The target was a transposase IS200-like domain-containing protein from Methanocella sp. CWC-04.

Target sequence: MSISWGYIAISAIEVSRGVFSINYHIVLITKNRRPVFIGPIKDYIESTIREISKSRELLASDIDVYPDHIRLNIAASPMESPYSIVKALKNLTWSFLVLKFPEIKAALSDGLWSSSYYIVTVEEVDKRTIDEYVAAHNDSNMVKLVA

Starting minibinder sequence: DEEDDFDDDFMFDLENLLEFLKIIYKIAKRAGASEEILNLLKEGMEELEEMMSKGVDPKSKEDKKEIKKFFEAILQVLQGIGKFKEFLDLFFSQ

This is the structural model for those sequences.
Amino acid sequence: MSISWGYIAISAIEVSRGVFSINYHIVLITKNRRPVFIGPIKDYIESTIREISKSRELLASDIDVYPDHIRLNIAASPMESPYSIVKALKNLTWSFLVLKFPEIKAALSDGLWSSSYYIVTVEEVDKRTIDEYVAAHNDSNMVKLVA
Amino acid sequence: DEEDDFDDDFMFDLENLLEFLKIIYKIAKRAGASEEILNLLKEGMEELEEMMSKGVDPKSKEDKKEIKKFFEAILQVLQGIGKFKEFLDLFFSQ
Repeated sequence: MSISWGYIAISAIEVSRGVFSINYHIVLITKNRRPVFIGPIKDYIESTIREISKSRELLASDIDVYPDHIRLNIAASPMESPYSIVKALKNLTWSFLVLKFPEIKAALSDGLWSSSYYIVTVEEVDKRTIDEYVAAHNDSNMVKLVA
Repeated sequence: DEEDDFDDDFMFDLENLLEFLKIIYKIAKRAGASEEILNLLKEGMEELEEMMSKGVDPKSKEDKKEIKKFFEAILQVLQGIGKFKEFLDLFFSQ
């Protein structure tokens, strides 16, 4: 079960009784802006990000791969910090890249990614959704009191 | 966290290495990889779990080097499997 806009996270519903919509815009830049993501590496890194996201029960969308950076949206659960998401993306993409393209390890001996990252939240508050959420918690005892 | 990229810091995180192997295992199983490959991946995950249970210190330079060597050994084994490239193509053919 996947996370979607305005709806509850999949397995987190059974662990957390919350309603959430947590969405990030993420930009990761290669170390020294090296043009790494070209040719077959470009397609591979996108597929890698989708697989990593799938494994972590994140919903990755709008993945844009440029030679020296990647932009994407991530819909996440409240159980994952934005730092943890970024760290996993960086570490796992490096591992998968070196696995398939071992020549990259020598060429990028000081690492794939810049130590920096860009992450921002992109949620908009929907008053109707809030009102519906509150209304779903009607207390039948309140009906007795009004009478 | 600046150190993830400069000092091969991704190698300092046993949890991410274990996650790496778990992802490979799931993809390999979905792609119909041989039992030999699946068992190699299980052995790697068991060794990582043993290292974690021993209380490997992620702040120790010595322990970080050991984790890096372990990662490199995993890569060598996976890359040395004769049909490994075809296997990776199956990994990411979605």

All structures and changes in binding described here were computed, and none was checked by experiment.

## Glu19Met and Leu75Phe

The binder carrying Glu19Met and Leu75Phe was predicted to bind worse than the starting design, which was retained. Glu19 had formed a salt bridge with target Arg56 and rested against target Leu92, whereas the neutral methionine met target Ser55 instead. Phe75 covered target Val98 and Leu99, as leucine had. The lost charge pair was a plausible cause, although the bulkier ring may have contributed.

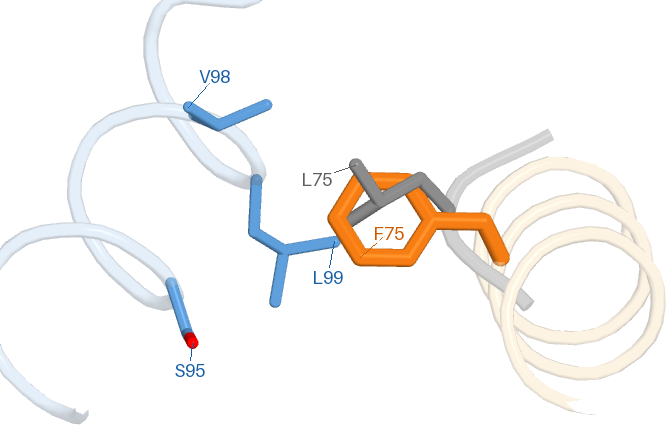
Leu75Phe near target Ser95, Val98 and Leu99, with the old side chain gray, the new one orange and target residues blue. In every panel, a dashed line is a polar contact in that particular model; some don't hold up in repeat predictions, and the text doesn't count them.

## Glu2Asp and Phe10Lys

Glu2Asp with Phe10Lys left predicted binding about the same and was not kept. Binder position 2 had no lasting contact in either form. In helix 1, Phe10 had lain against target Asn91 and Trp94, while lysine only grazed Asn91, suggesting that this aromatic contact was dispensable.

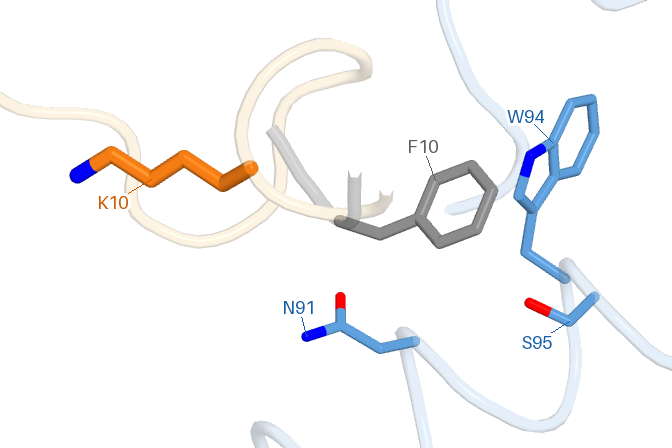
Phe10Lys beside target Asn91, Trp94 and Ser95.

## Phe20Leu and Ile23Val

Combining Phe20Leu and Ile23Val in helix 2 gave a variant predicted to bind worse. Phe20 had touched target Ser95, Phe96 and Leu99; leucine exchanged the Leu99 contact for Leu92. Val23 kept target Ser55 and Phe96 but lost Ile52 and Leu92. The binder also shifted, breaking the salt bridge from its Asp13 to target Lys87. The smaller side chains probably filled this largely hydrophobic surface less well.

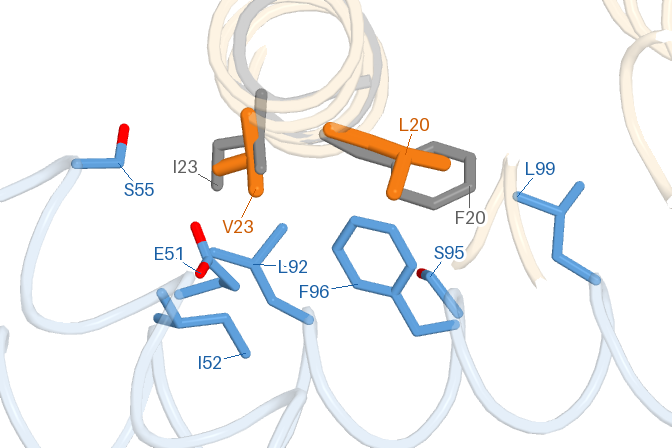
Phe20Leu and Ile23Val among target Ile52, Ser55, Leu92, Phe96 and Leu99.

## Asn16Tyr and Phe20Ser

With Asn16Tyr and Phe20Ser, the design was predicted to bind far worse. Asn16 had adjoined target Asn91, but the variant could not be placed reliably, so its contacts were unknown. A small, polar serine would be expected to cover target Phe96 and Leu99 poorly, though the tyrosine's effect could not be separated.

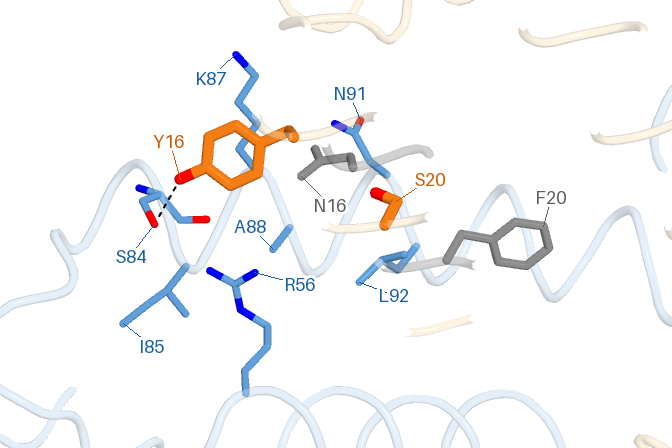
Asn16Tyr and Phe20Ser with target Arg56, Lys87, Ala88, Asn91 and Leu92.

## Leu78Phe and Leu88Tyr

Leu78Phe and Leu88Tyr made little difference to predicted binding and were set aside. Both leucines had contacted target Leu99. Phe78 still did, while Tyr88 leaned on target Lys100 and hydrogen-bonded to its backbone. The binder moved and its Asp89 lost a salt bridge to that lysine, so gains and losses may have cancelled.

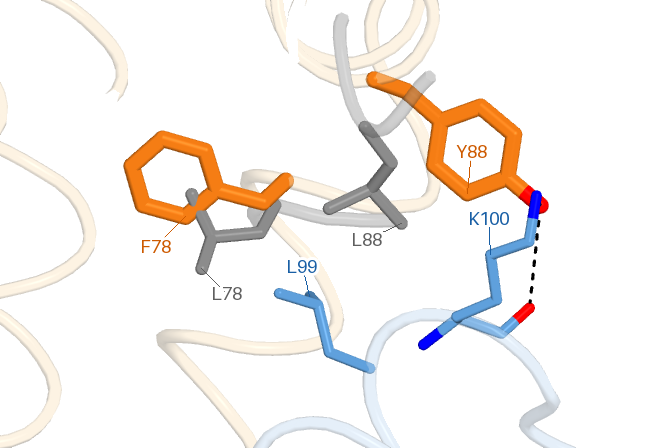
Leu78Phe and Leu88Tyr next to target Leu99 and Lys100.

## Asp5Gly and Phe20Leu

The variant bearing Asp5Gly and Phe20Leu was predicted to bind worse. Binder position 5 had no persistent partner before or after. Leu20 preserved the contacts with target Ser95, Phe96 and Leu99 and added Leu92, but the binder settled differently and its Phe71 left target Ser95. The ring's shape may therefore have mattered beyond its hydrophobicity, although glycine could also have loosened helix 1.

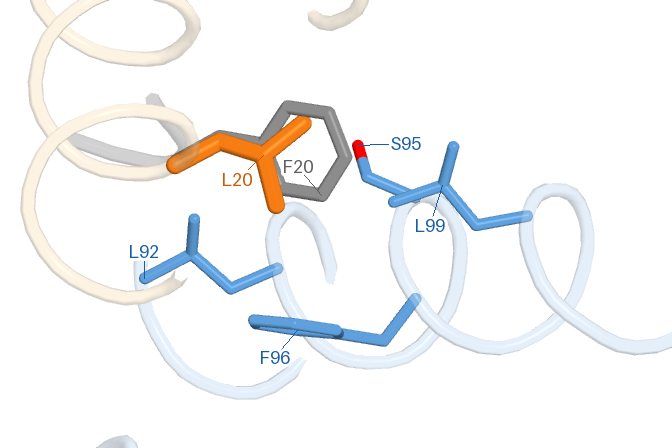
Phe20Leu facing target Leu92, Ser95, Phe96 and Leu99.

## Ile23Thr and Phe92Tyr

Ile23Thr together with Phe92Tyr made predicted binding much worse. Thr23 retained target Phe96 but gave up Ile52, Ser55 and Leu92. In helix 5, Tyr92 retained target Tyr44 and Ser47 but lost Thr48, Glu51 and Phe96. Each substitution put a hydroxyl group where a nonpolar side chain had fitted, and the cost of burying either might explain the retreat.

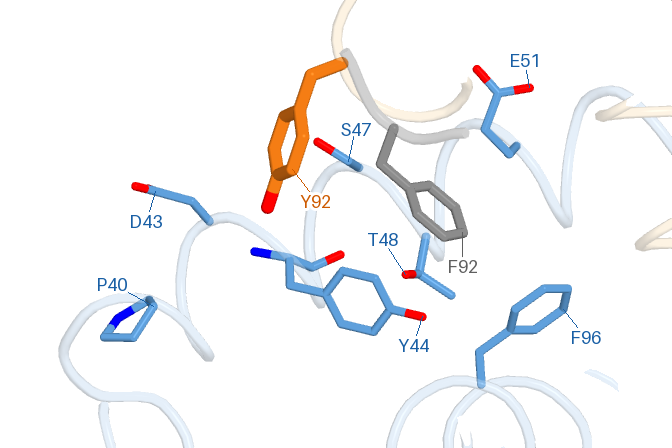
Phe92Tyr near target Tyr44, Ser47, Thr48, Glu51 and Phe96.

## Ile27Ala and Phe92Leu

After Ile27Ala and Phe92Leu, predicted binding was essentially unchanged, and neither was adopted. Alanine removed Ile27's faint contact with target Glu51. Leu92 reached only target Tyr44, abandoning the rest of the patch that phenylalanine had covered. A large ring thus appeared unnecessary there.

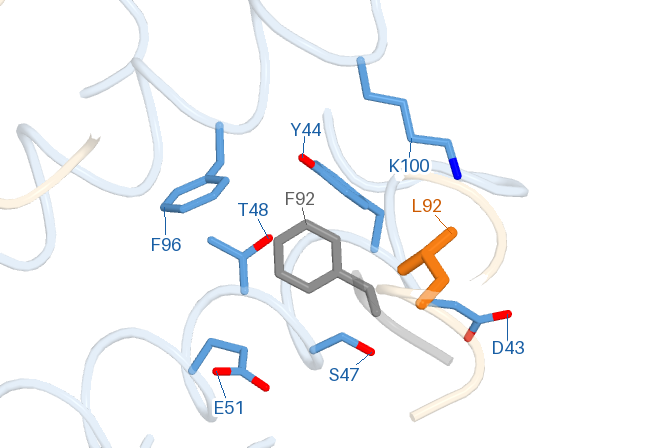
Phe92Leu near target Tyr44, Ser47, Thr48, Glu51 and Phe96.

## Phe6Met and Phe20Tyr

Phe6Met and Phe20Tyr yielded a design predicted to bind far worse. No dependable bound arrangement emerged. Because Phe6 had merely brushed target Ser115, position 20 was the likelier cause: tyrosine preserved the ring but added a hydroxyl that the surface around target Phe96 and Leu99 might not accommodate.

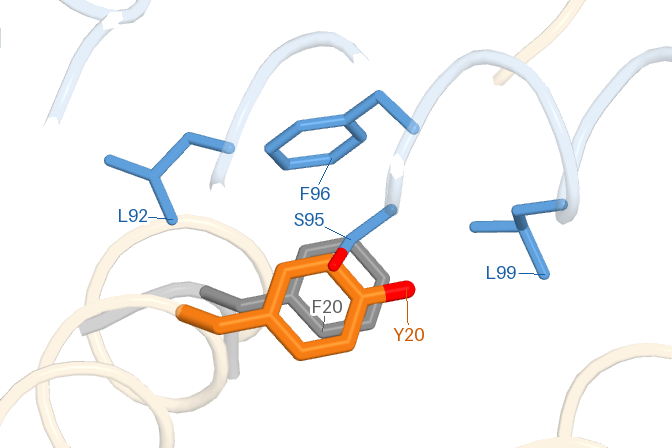
Phe20Tyr with target Leu92, Ser95, Phe96 and Leu99.

## Phe20Arg and Phe92Ser

For Phe20Arg with Phe92Ser, the prediction was much worse binding. The variant's position on the target was too uncertain to assign contacts. Both phenylalanines had touched target Phe96, and replacing them with a charged and a small polar side chain presumably removed much of the nonpolar surface facing it.

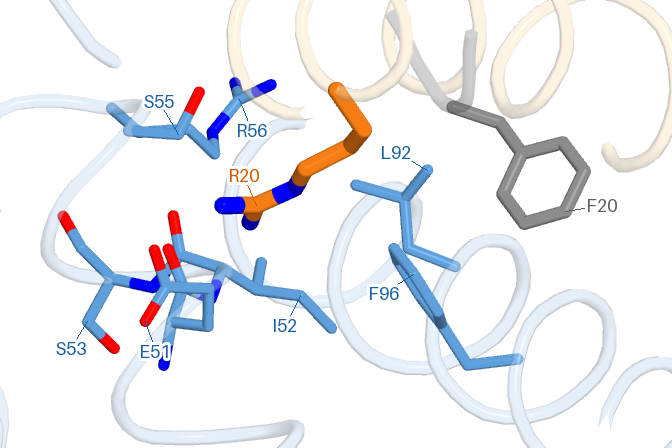
Phe20Arg, overlaid on the earlier design's pose, with target Ile52, Ser55, Arg56, Leu92 and Phe96.

## Asp89Tyr and Gln94Asp

A variant with Asp89Tyr and Gln94Asp was predicted to bind about as well as the starting design and was not carried forward. The salt bridge from Asp89 to target Lys100 gave way to a glancing tyrosine contact, and the binder shifted. Its terminal residue remained unengaged. That salt bridge seemed to contribute little.

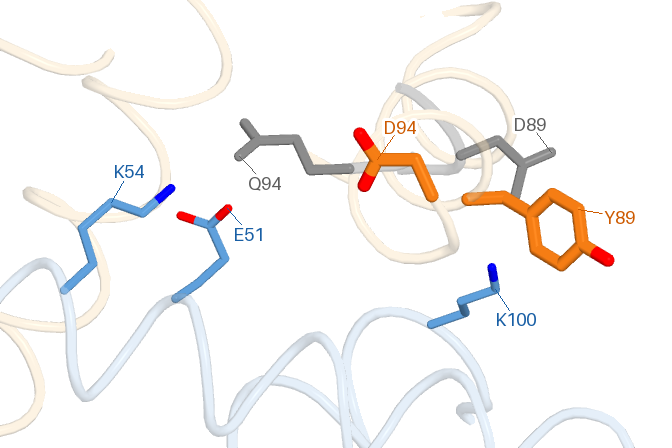
Asp89Tyr and Gln94Asp with target Glu51, Lys54 and Lys100.

## Met11Phe and Ile27Val

Met11Phe and Ile27Val had no clear effect on predicted binding and were dropped. Met11 had skimmed target Trp94, and phenylalanine touched target Asn91 just as lightly. Valine lost Ile27's marginal contact with target Glu51, so little appeared to be at stake at either site.

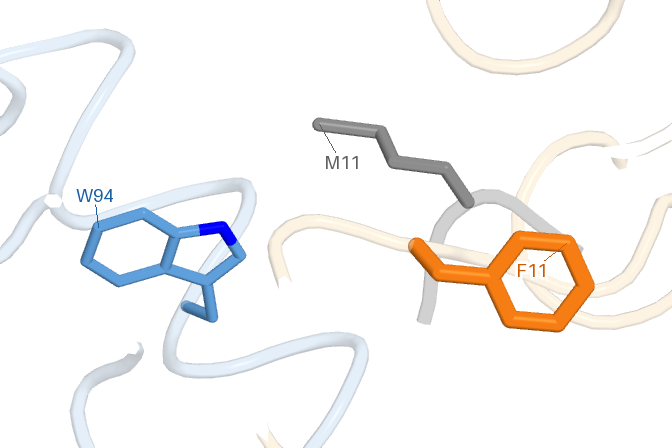
Met11Phe beside target Trp94.

## Phe20Pro and Ile23Pro

With Phe20Pro and Ile23Pro, the binder was predicted to bind far worse. No trustworthy placement was found. Proline lacks the amide hydrogen needed for helical hydrogen bonding, so the pair probably distorted helix 2 as well as removing side chains that had covered target Ile52, Leu92, Phe96 and Leu99.

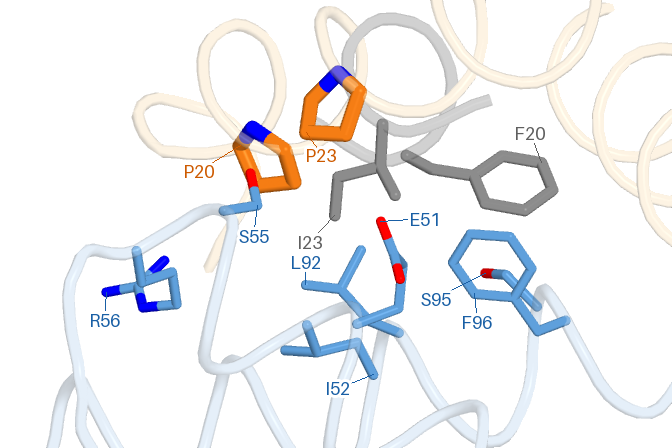
Phe20Pro and Ile23Pro, overlaid on the earlier design's pose, with target Ile52, Ser55, Leu92 and Phe96.

## Asp5Glu and Phe6Leu

Asp5Glu and Phe6Leu left the prediction much as it was, and the starting sequence remained the best design so far. Neither acid at binder position 5 engaged the target steadily, and leucine forfeited only Phe6's slight contact with target Ser115.

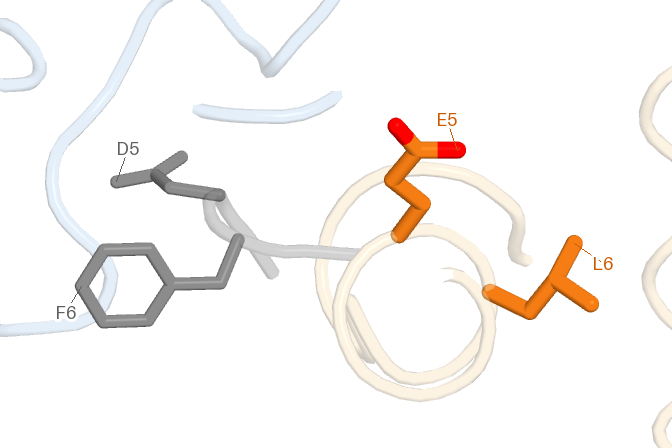
Asp5Glu and Phe6Leu, with the old binder overlaid on the new pose and no target residue near enough to draw.

## Leu14Pro and Asn16Leu

The variant combining Leu14Pro and Asn16Leu was predicted to bind better and became the best design so far. Asn16 had contacted only target Asn91, whereas leucine also reached target Lys87 and Ala88. An alanine methyl group and the hydrocarbon stem of a lysine both suit a nonpolar neighbor, which plausibly explained the gain. Binder position 14 had no sustained contact in either form, but proline is often tolerated at the start of a helix and may have helped shape helix 2.

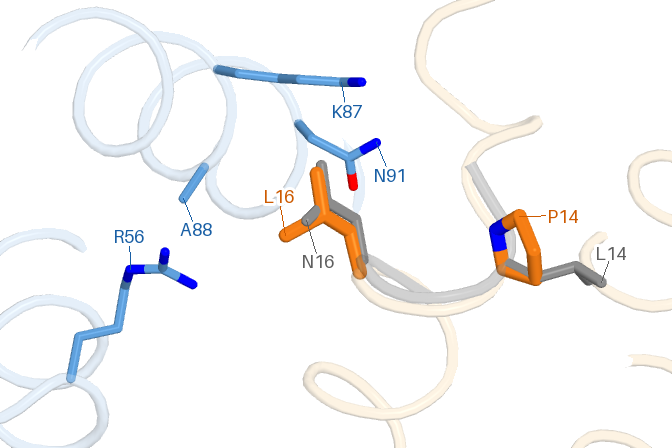
Leu14Pro and Asn16Leu with target Arg56, Lys87, Ala88 and Asn91.

## Ile24Ala and Arg30Lys

Adding Ile24Ala and Arg30Lys to that design improved predicted binding, and both were kept. Ile24 had touched target Phe96 and Leu99; alanine retained only Phe96, which binder Phe92 no longer reached. Arg30 had stood near the similarly charged target Lys54, while Lys30 had no stable contact. Reduced repulsion or relief of crowding might have helped, but the contacts alone did not establish why.

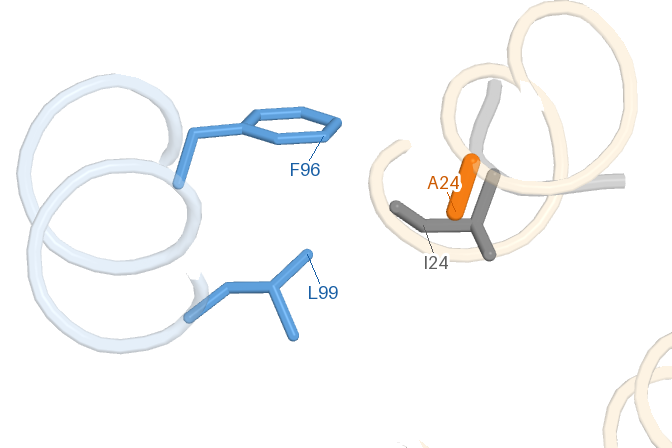
Ile24Ala beside target Phe96 and Leu99.

## Asp4Glu and Phe84Ala

Asp4Glu with Phe84Ala was predicted to bind worse than the best design so far and was discarded. Binder position 4 lost only a tenuous contact with target Ser115. Alanine could not reach target Leu99 as Phe84 had, and although binder Phe91 now met that leucine, binder Lys85 and Asp89 lost their hold on target Lys100. Phe84 may have helped seat helix 5.

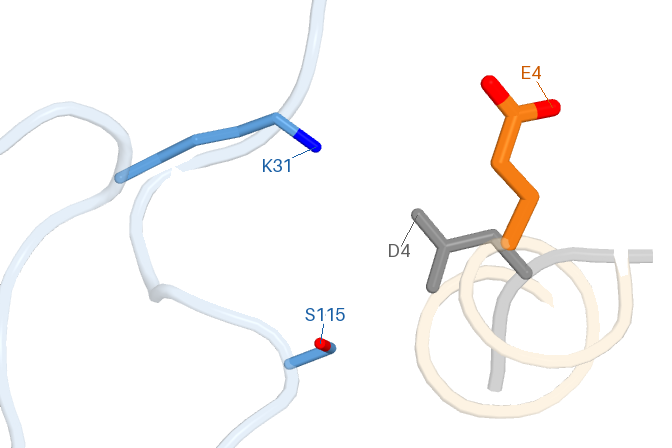
Asp4Glu near target Lys31 and Ser115.

## Phe20Leu and Gln79Glu

Phe20Leu and Gln79Glu produced a variant predicted to bind far worse, and neither was kept. Its binding position was unresolved. Gln79 had lain against target Pro102 and hydrogen-bonded to the backbone of target Val98 and Leu99. A glutamate side chain cannot donate hydrogen bonds, which may have compounded the loss of the Phe20 ring.

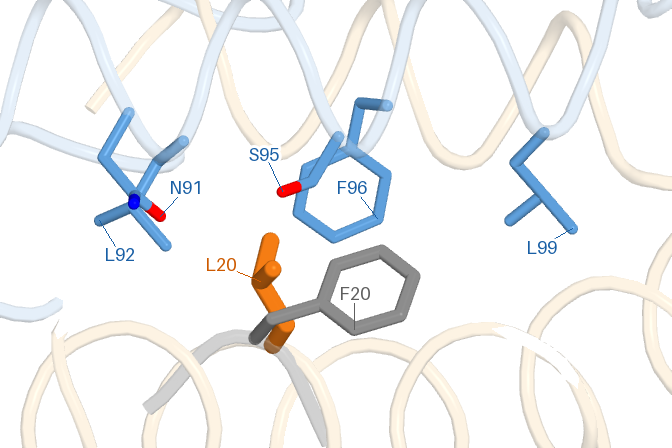
Phe20Leu, overlaid on the earlier design's pose, with target Asn91, Leu92, Ser95, Phe96 and Leu99.

## What the predictions favored

The best design overall carried Leu14Pro, Asn16Leu, Ile24Ala and Arg30Lys. It was predicted to bind far better than the starting design, with a confidently modelled interface.

Final sequence: DEEDDFDDDFMFDPELLLEFLKIAYKIAKKAGASEEILNLLKEGMEELEEMMSKGVDPKSKEDKKEIKKFFEAILQVLQGIGKFKEFLDLFFSQ

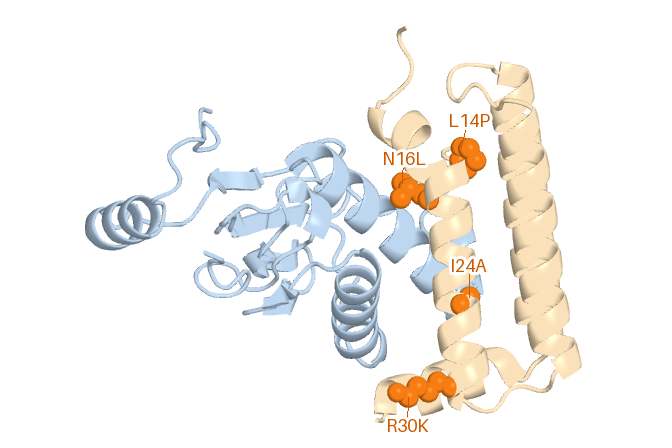
The final complex, with the target pale blue, the binder pale orange and the substituted side chains as orange spheres.

The predictions favored nonpolar coverage of target Ile52, Leu92, Phe96 and Leu99, centered on binder Phe20 and Ile23 and supported by Leu75, Leu78, Phe84 and Leu88. Every variant replacing Phe20 or Ile23 fared worse, although each carried a second substitution. Leucine at binder position 16 paired with Pro14 was preferred, as was a small alanine at 24 paired with Lys30.

Around this core, the favored designs kept an acid at binder position 19 for target Arg56 and a hydrogen-bond donor at 79 for the target backbone. Binder positions 10, 89 and 92 were more forgiving, accepting lysine, tyrosine and leucine, respectively. The predictions argued against smaller, polar or helix-breaking residues at binder positions 20 and 23 and, more tentatively, against trimming Phe84, neutralizing Glu19 or making Gln79 acidic.